# Antibody Fv variants against a YgjP-like metallopeptidase domain-containing protein

The target is a YgjP-like metallopeptidase domain-containing protein.

Target sequence: MITTEEFKKEVWRLAYKVGVEPKEIHIRKMKNKWASCSAKGRLTFDSSILSESTETRFEIIIHELLHLKYPNHGKMFKRLLDAYLRNEIDIMMK

Starting Fv, numbered sequentially along each chain: VH: EVQLVQSGAEVKKPGSSVKVSCKASGGSFNKDKYSWVRQAPGQGLEWMGVISPFFGSTNYAQKFQGRVTITADESTSTAYMELSSLRSEDTAVYYCARSLSLVLSIKYWGQGTLVTVSS VL: NFMLTQPHSVSESPGKTVTISCTRSSGSITRSFVQWYQQRPGSAPTTVIYENNKRLSGVPDRFSGSIDSSSNSASLTISGLKTEDEADYYCQSYDLSTNDVVFGGGTKLTVL

Structure prediction before any mutation:
């Protein structure tokens, strides 16, 4: 389990790698979503993410960061998600 | 309390398709991942693919690429697996499986659906 | 891809301890989590161990999972064997390069 502060640092680190800048990062209880991205660049994450594995956190964070550039899950979105996630998992496994 | 309840057994002709349903209860359907795993008589477990509803993505085992389609309907909390161009070697019990991680650490299994392919 | 190799069968007497191995053919066993499933005859698989060594709720503590990096393997250990433990056991991991799930071939445990 990581703290809210540690999680937000993870989000900013990954945002730098993806090349995006979230306007706000919030953590609150979300019933049926891991996260959401508003049109104005507010990222909101379900509070249970703090207890998830590092791999699950990375997948959710990168997914939401990519929505700052790509609103839909098209072919480009999926390719980029896979590429960024693989890179982070490879770094973590070293 | 997590449960996965699958549709009933089916008898199919070669060359046809089958669509098996898996209704999930408990937890949050959209947050979980749903795999399909089959087991031919007397054989081991064979992974077919996965759907991640939140991520809007599917991944298929190479063996089934082009023949399998896995879908999810959030409104009914139901995952589906459709296998086309059925052959006798597709006779198996088909399981749905529910996991909470990227790497498919399966925690919960459905009861299985027997699909028999015979002429 | 890598393969997970399990013994075809193992047997042991009630009250004893058995260990079922799961050896990874290429790449390190520590690269990904290993899960263990129990399947009794005529039944669906059930999860006993996930993430190397965590028991699913309701699984007795006589079931344990471990990783041995020197032999590149995972193990399921069942102590205090009971006749109800007679089942097929499968290990499972994943391939990071292909994002695929990999099952071991399964081990038939006989309790004599």
């Amino acid at each position: 389990m990581i703290t809210t502060e540690e999680f937000k640092k993870e989000v900013w680190r990954l945002a730098y790698k993806v090349g995006v800048e979230p306007k706000e990062i919030h953590i609150r209880k979300m019933k049926n979503k891991w996260a959401s991205c508003s049109a104005k660049g507010r990222l909101t994450f379900d509070s249970s993410i703090l207890s998830e594995s590092t791999e699950t956190r990375f997948e959710i964070i990168i997914h939401e960061l990519l929505h700052l550039k790509y609103p839909n899950h098209g072919k480009m979105f999926k390719r980029l998600l896979d590429a960024y996630l693989r890179n982070e998992i490879d770094i973590m496994m070293k | 309390e997590v449960q996965l309840v699958q549709s009933g057994a089916e008898v199919k002709k070669p060359g046809s398709s089958v669509k098996v349903s898996c209704k999930a209860s408990g937890g949050s359907f959209n947050k979980d991942k749903y795999s399909w795993v089959r087991q031919a008589p007397g054989q081991g477990l064979e992974w077919m693919g996965v759907i991640s509803p939140f991520f809007g993505s599917t991944n298929y085992a190479q063996k089934f690429q082009g023949r399998v389609t896995i879908t999810a309907d959030e409104s009914t909390s139901t995952a589906y697996m459709e296998l086309s161009s059925l052959r006798s070697e597709d006779t198996a019990v088909y399981y749905c499986a529910r996991s909470l991680s990227l790497v498919l650490s399966i925690k919960y299994w459905g009861q299985g659906t027997l699909v028999t392919v015979s002429s | 891809n890598f393969m997970l190799t399990q013994p075809h069968s193992v047997s042991e007497s009630p009250g004893k301890t058995v260990t079922i191995s799961c050896t990874r053919s290429s790449g390190s066993i520590t690269r990904s989590f290993v899960q263990w499933y129990q399947q009794r005859p005529g039944s669906a698989p059930t999860t006993v161990i996930y993430e190397n060594n965590k028991r699913l709720s309701g699984v007795p503590d006589r079931f344990s999972g471990s990783i041995d990096s020197s032999s590149n393997s995972a193990s399921l250990t069942i102590s205090g064997l009971k006749t109800e433990d007679e089942a097929d056991y499968y290990c499972q991991s994943y391939d990071l390069s292909t994002n695929d799930v990999v099952f071991g071939g399964g081990t038939k445990l006989t309790v004599l």

All structures and outcomes described here are computed predictions, and none has been verified by measurement.

## 1. VL Y94W

The predicted effect of VL Y94W is unfavorable for binding. This CDR-L3 tyrosine makes no stable target contact, yet with tryptophan the complex cannot be modelled reliably. The contacts do not explain the result, and the starting design remains the running best.

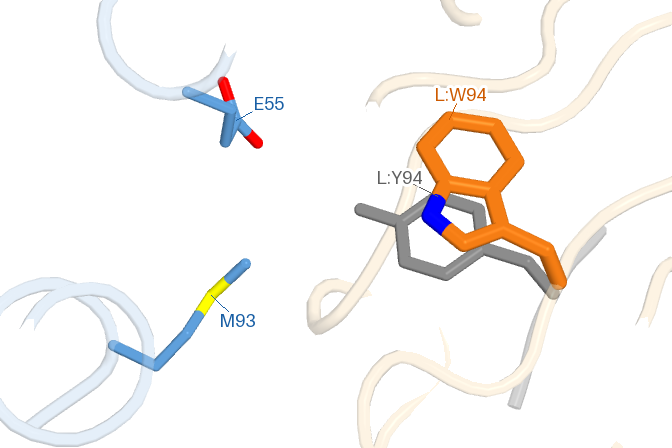
VL Y94W is overlaid on the earlier design's pose near target E55 and M93, with the old side chain gray, the new one orange and target residues blue. In every panel, a dashed line is a polar contact in that particular model; the text goes by what most predictions agree on, which may be fewer bonds.

## 2. VH F54Y

With VH F54Y, predicted binding is on par with the running best. In CDR-H2, phenylalanine lies against target W34, A35 and H63, whereas tyrosine keeps only W34 and hydrogen-bonds to target E64. Elsewhere, VL F33 reaches target M92, VL L96 leaves target I89, and VL E51 approaches the like-charged target E55. Gains and losses appear to cancel, and phenylalanine stays.

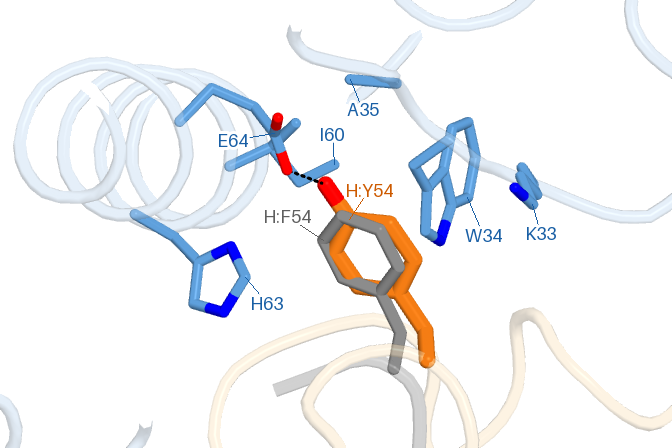
VH F54Y is shown with target K33, W34, A35, I60, H63 and E64.

## 3. VH K31E

The variant with VH K31E is expected to bind far less avidly than the running best. This CDR-H1 lysine forms a salt bridge with target D46, hydrogen-bonds to the target M30 backbone and rests along target N32, K33 and W34. Its own backbone also bonds to W34. Glutamate yields no dependable binding geometry, plausibly because it turns attraction to D46 into repulsion. Lysine is retained.

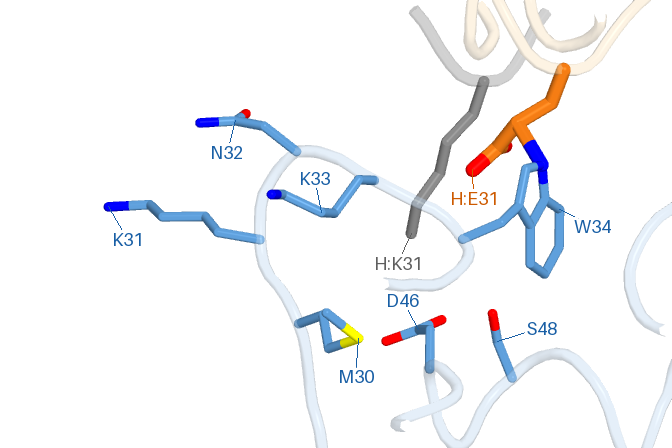
VH K31E is shown with target M30, K31, N32, K33, W34, D46 and S48.

## 4. VL L96I

VL L96I leaves the modelled strength of the interaction essentially unchanged. The CDR-L3 leucine sits against target I89, which isoleucine only grazes, while VH N30 gains a hydrogen bond to the target N32 backbone. These changes may offset each other, and leucine stays.

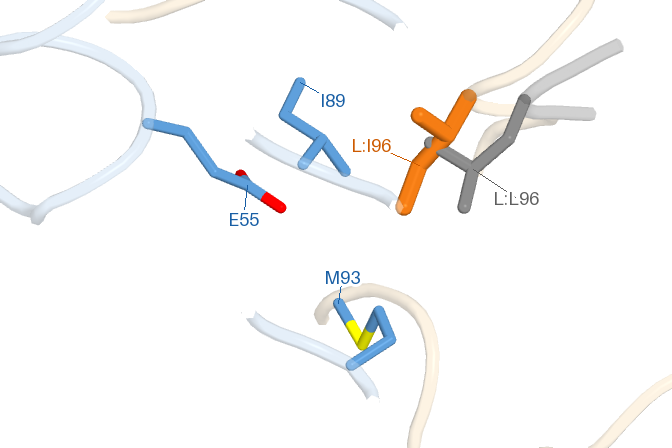
VL L96I is shown with target E55, I89 and M93.

## 5. VH L102V

For VH L102V, the computed effect on binding is favorable. Both side chains at this CDR-H3 position contact target E55 and E59, but valine also meets target L85. The shorter, branched residue may fit more snugly against these helical positions. The replacement is carried forward.

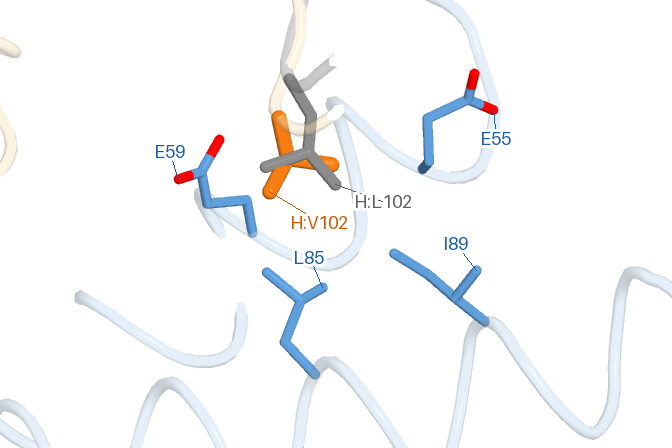
VH L102V is shown with target E55, E59, L85 and I89.

## 6. VH F54H

VH F54H gives a far poorer predicted binder than the running best. Phenylalanine here contacts target K33, W34, A35 and H63, while the histidine variant cannot be placed with confidence. A smaller, more polar ring probably covers this patch less well, and the replacement is dropped.

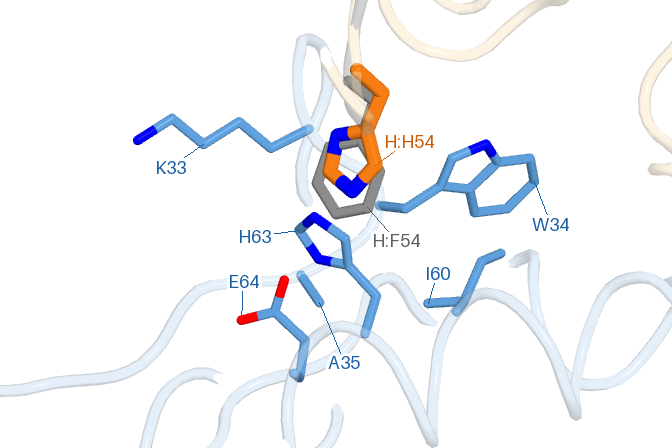
VH F54H is shown with target K33, W34, A35, I60, H63 and E64.

## 7. VH F54M

The Fv with VH F54M is predicted to bind much less tightly than the running best. No reliable complex emerges once the ring facing target W34 and H63 is removed. Methionine is nonpolar and tyrosine is tolerated, so the site seems to need a flat, six-membered aromatic ring rather than hydrophobicity alone. Phenylalanine is kept.

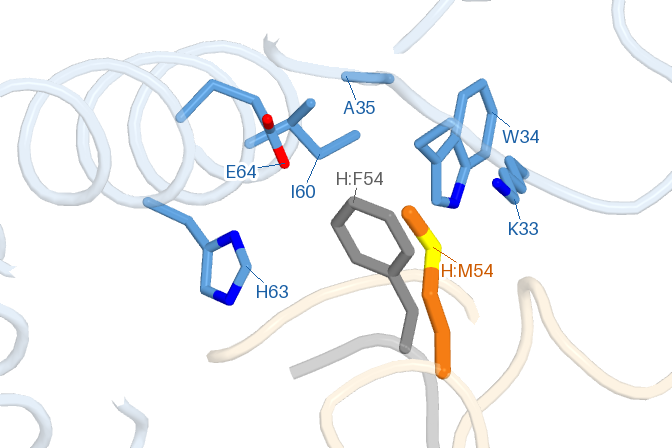
VH F54M is shown with target K33, W34, A35, I60, H63 and E64.

## 8. VL F33L

VL F33L weakens the predicted interaction with the target. The CDR-L1 phenylalanine leans on target E55, whereas leucine makes no lasting contact, and VH V102 loses target L85. The ring may therefore also help position CDR-H3. The running best is unchanged.

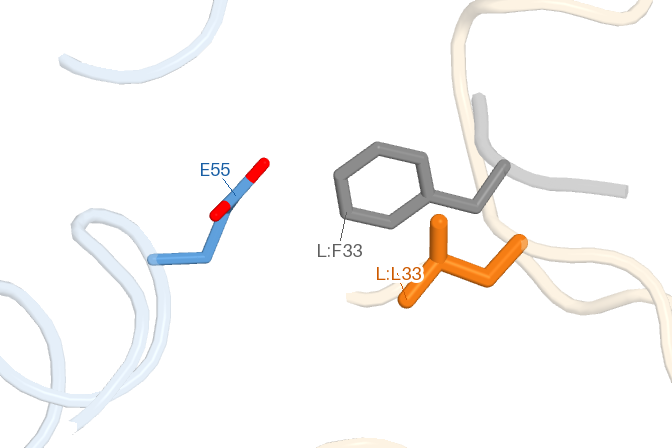
VL F33L is shown with target E55.

## 9. VH F55N

The expected effect of VH F55N is strongly unfavorable for binding. This CDR-H2 phenylalanine covers E59, I60 and H63 on a target helix, and with asparagine the binding geometry is uncertain. A small polar amide presumably cannot supply the same broad packing surface. The replacement is not kept.

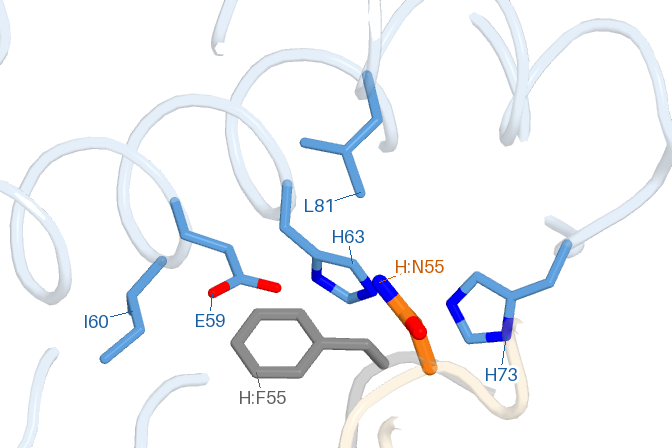
VH F55N is shown with target E59, I60, H63, H73 and L81.

## 10. VH V103L

With VH V103L, the Fv is predicted to be a far better binder than the running best. Valine in CDR-H3 only brushes target E55, while leucine packs against both E55 and target I89. VH S101 also gains a hydrogen bond to E55. The longer side chain appears to span a gap and settle the loop, and it is carried forward.

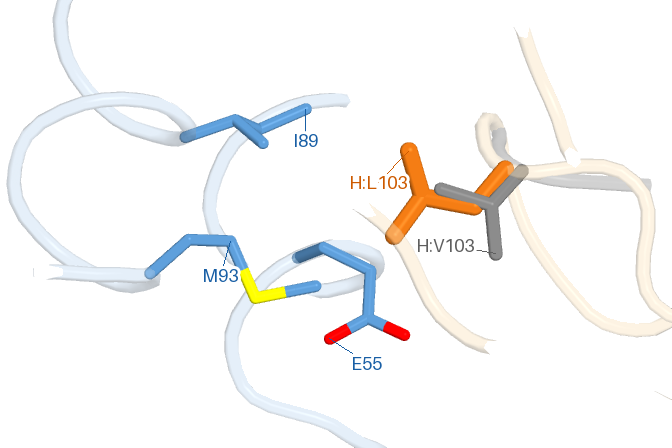
VH V103L is shown with target E55, I89 and M93.

## 11. VH G56D

The variant with VH G56D is expected to bind more avidly than the running best. Glycine in CDR-H2 scarcely reaches H73 in a target loop, whereas aspartate rests against it and forms a hydrogen bond. Having a side chain that engages H73 probably accounts for the gain. The replacement is carried forward.

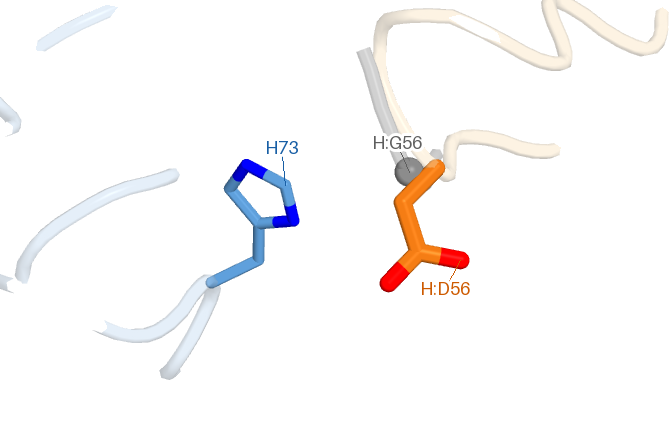
VH G56D is shown with target H73.

## 12. VL S32F

VL S32F greatly weakens the modelled interaction. The CDR-L1 serine lightly touches target M93, and phenylalanine merely skims M93 and target I89. Meanwhile, VH S101 loses its hydrogen bond and packing with target E55, and VH L103 loses I89. The added bulk seems to dislodge CDR-H3, and serine stays.

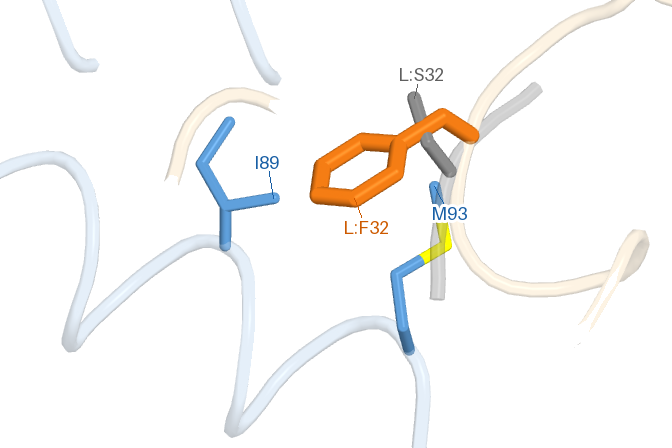
VL S32F is shown with target I89 and M93.

## 13. VH F55N

For VH F55N, now alongside VH L103 and D56, the predicted effect on binding is strongly unfavorable. Phenylalanine lies against target W34, E59, I60 and H63, while asparagine hydrogen-bonds to E59 and H63 and contacts target L81. VH F54 trades target K33 and A35 for I60, and VH D56 loses its hydrogen bond to target H73. The new polar bonds apparently cannot replace the ring's packing, and phenylalanine is retained.

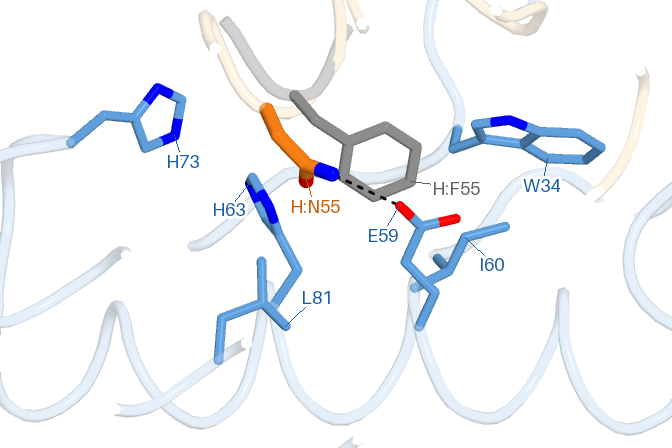
VH F55N is shown with target W34, E59, I60, H63, H73 and L81.

## 14. VH L100R

VH L100R gives a better predicted binder than the running best. Leucine in CDR-H3 makes only marginal contact with target T56. Arginine extends along target W34, E52 and T56 and forms a salt bridge with E52, suggesting that both its length and its charge suit this site. It is carried forward.

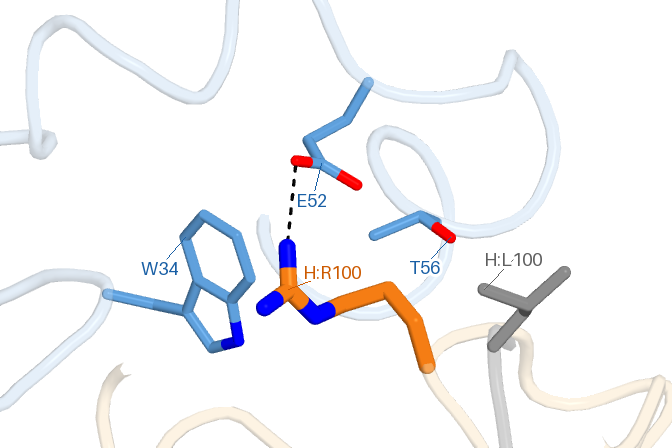
VH L100R is shown with target W34, E52 and T56.

## 15. VH D56V

The Fv with VH D56V is expected to bind about as avidly as the running best. Valine gives up the hydrogen bond to target H73 but still rests against it. This suggests that packing, more than charge or hydrogen bonding, underlies the advantage over glycine. Aspartate stays.

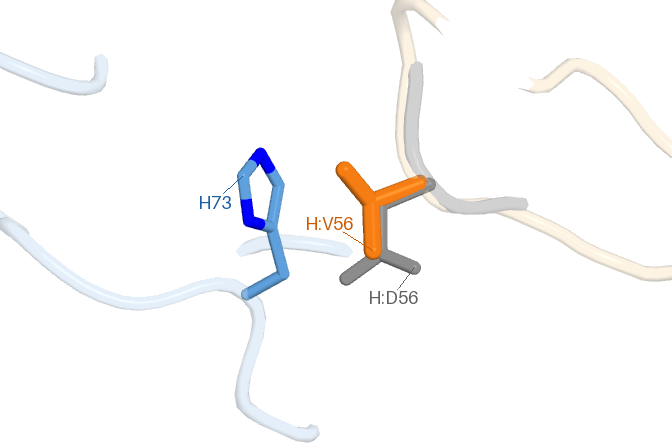
VH D56V is shown with target H73.

## The best design and what the predictions favor

The overall best carries VH G56D, L100R, L102V and V103L, with VL unchanged. Its interface is modelled with confidence, and its predicted binding is far better than that of the starting design.

Final Fv: VH: EVQLVQSGAEVKKPGSSVKVSCKASGGSFNKDKYSWVRQAPGQGLEWMGVISPFFDSTNYAQKFQGRVTITADESTSTAYMELSSLRSEDTAVYYCARSRSVLLSIKYWGQGTLVTVSS VL: NFMLTQPHSVSESPGKTVTISCTRSSGSITRSFVQWYQQRPGSAPTTVIYENNKRLSGVPDRFSGSIDSSSNSASLTISGLKTEDEADYYCQSYDLSTNDVVFGGGTKLTVL

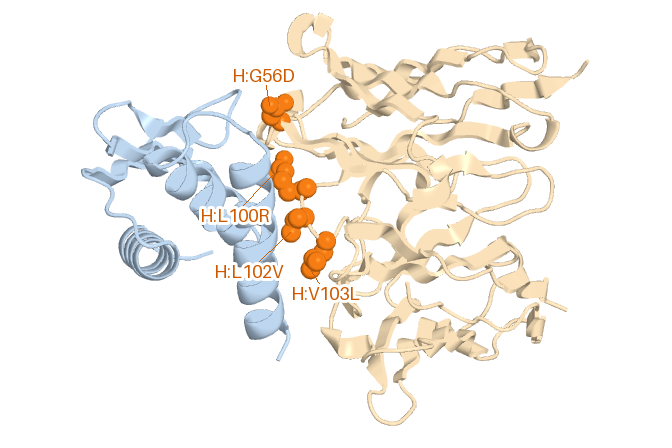
The final complex shows the target in pale blue and the binder in pale orange, with side chains that differ from the start as orange spheres.

The predictions favor an aromatic core at VH 54 and 55, set against target W34 and the helix bearing E59, I60 and H63. Phenylalanine suits both positions, and tyrosine is tolerated at VH 54. Around this core, positive side chains pair with target acids: VH K31 with D46, VH K33 with E59 and VH R100 with E52.

In CDR-H3, nonpolar side chains do best when sized to their sites, with compact valine at VH 102 by target L85 and longer leucine at VH 103 by target I89. VH 56 benefits from a side chain that reaches target H73, whether aspartate or valine, and VL 96 accepts leucine or isoleucine.

The predictions disfavor a negative charge at VH 31, histidine or methionine at VH 54, a small polar residue at VH 55 and leucine in place of the ring at VL 33. They also disfavor added aromatic bulk at VL 32 or 94, even though those positions make little or no contact with the target.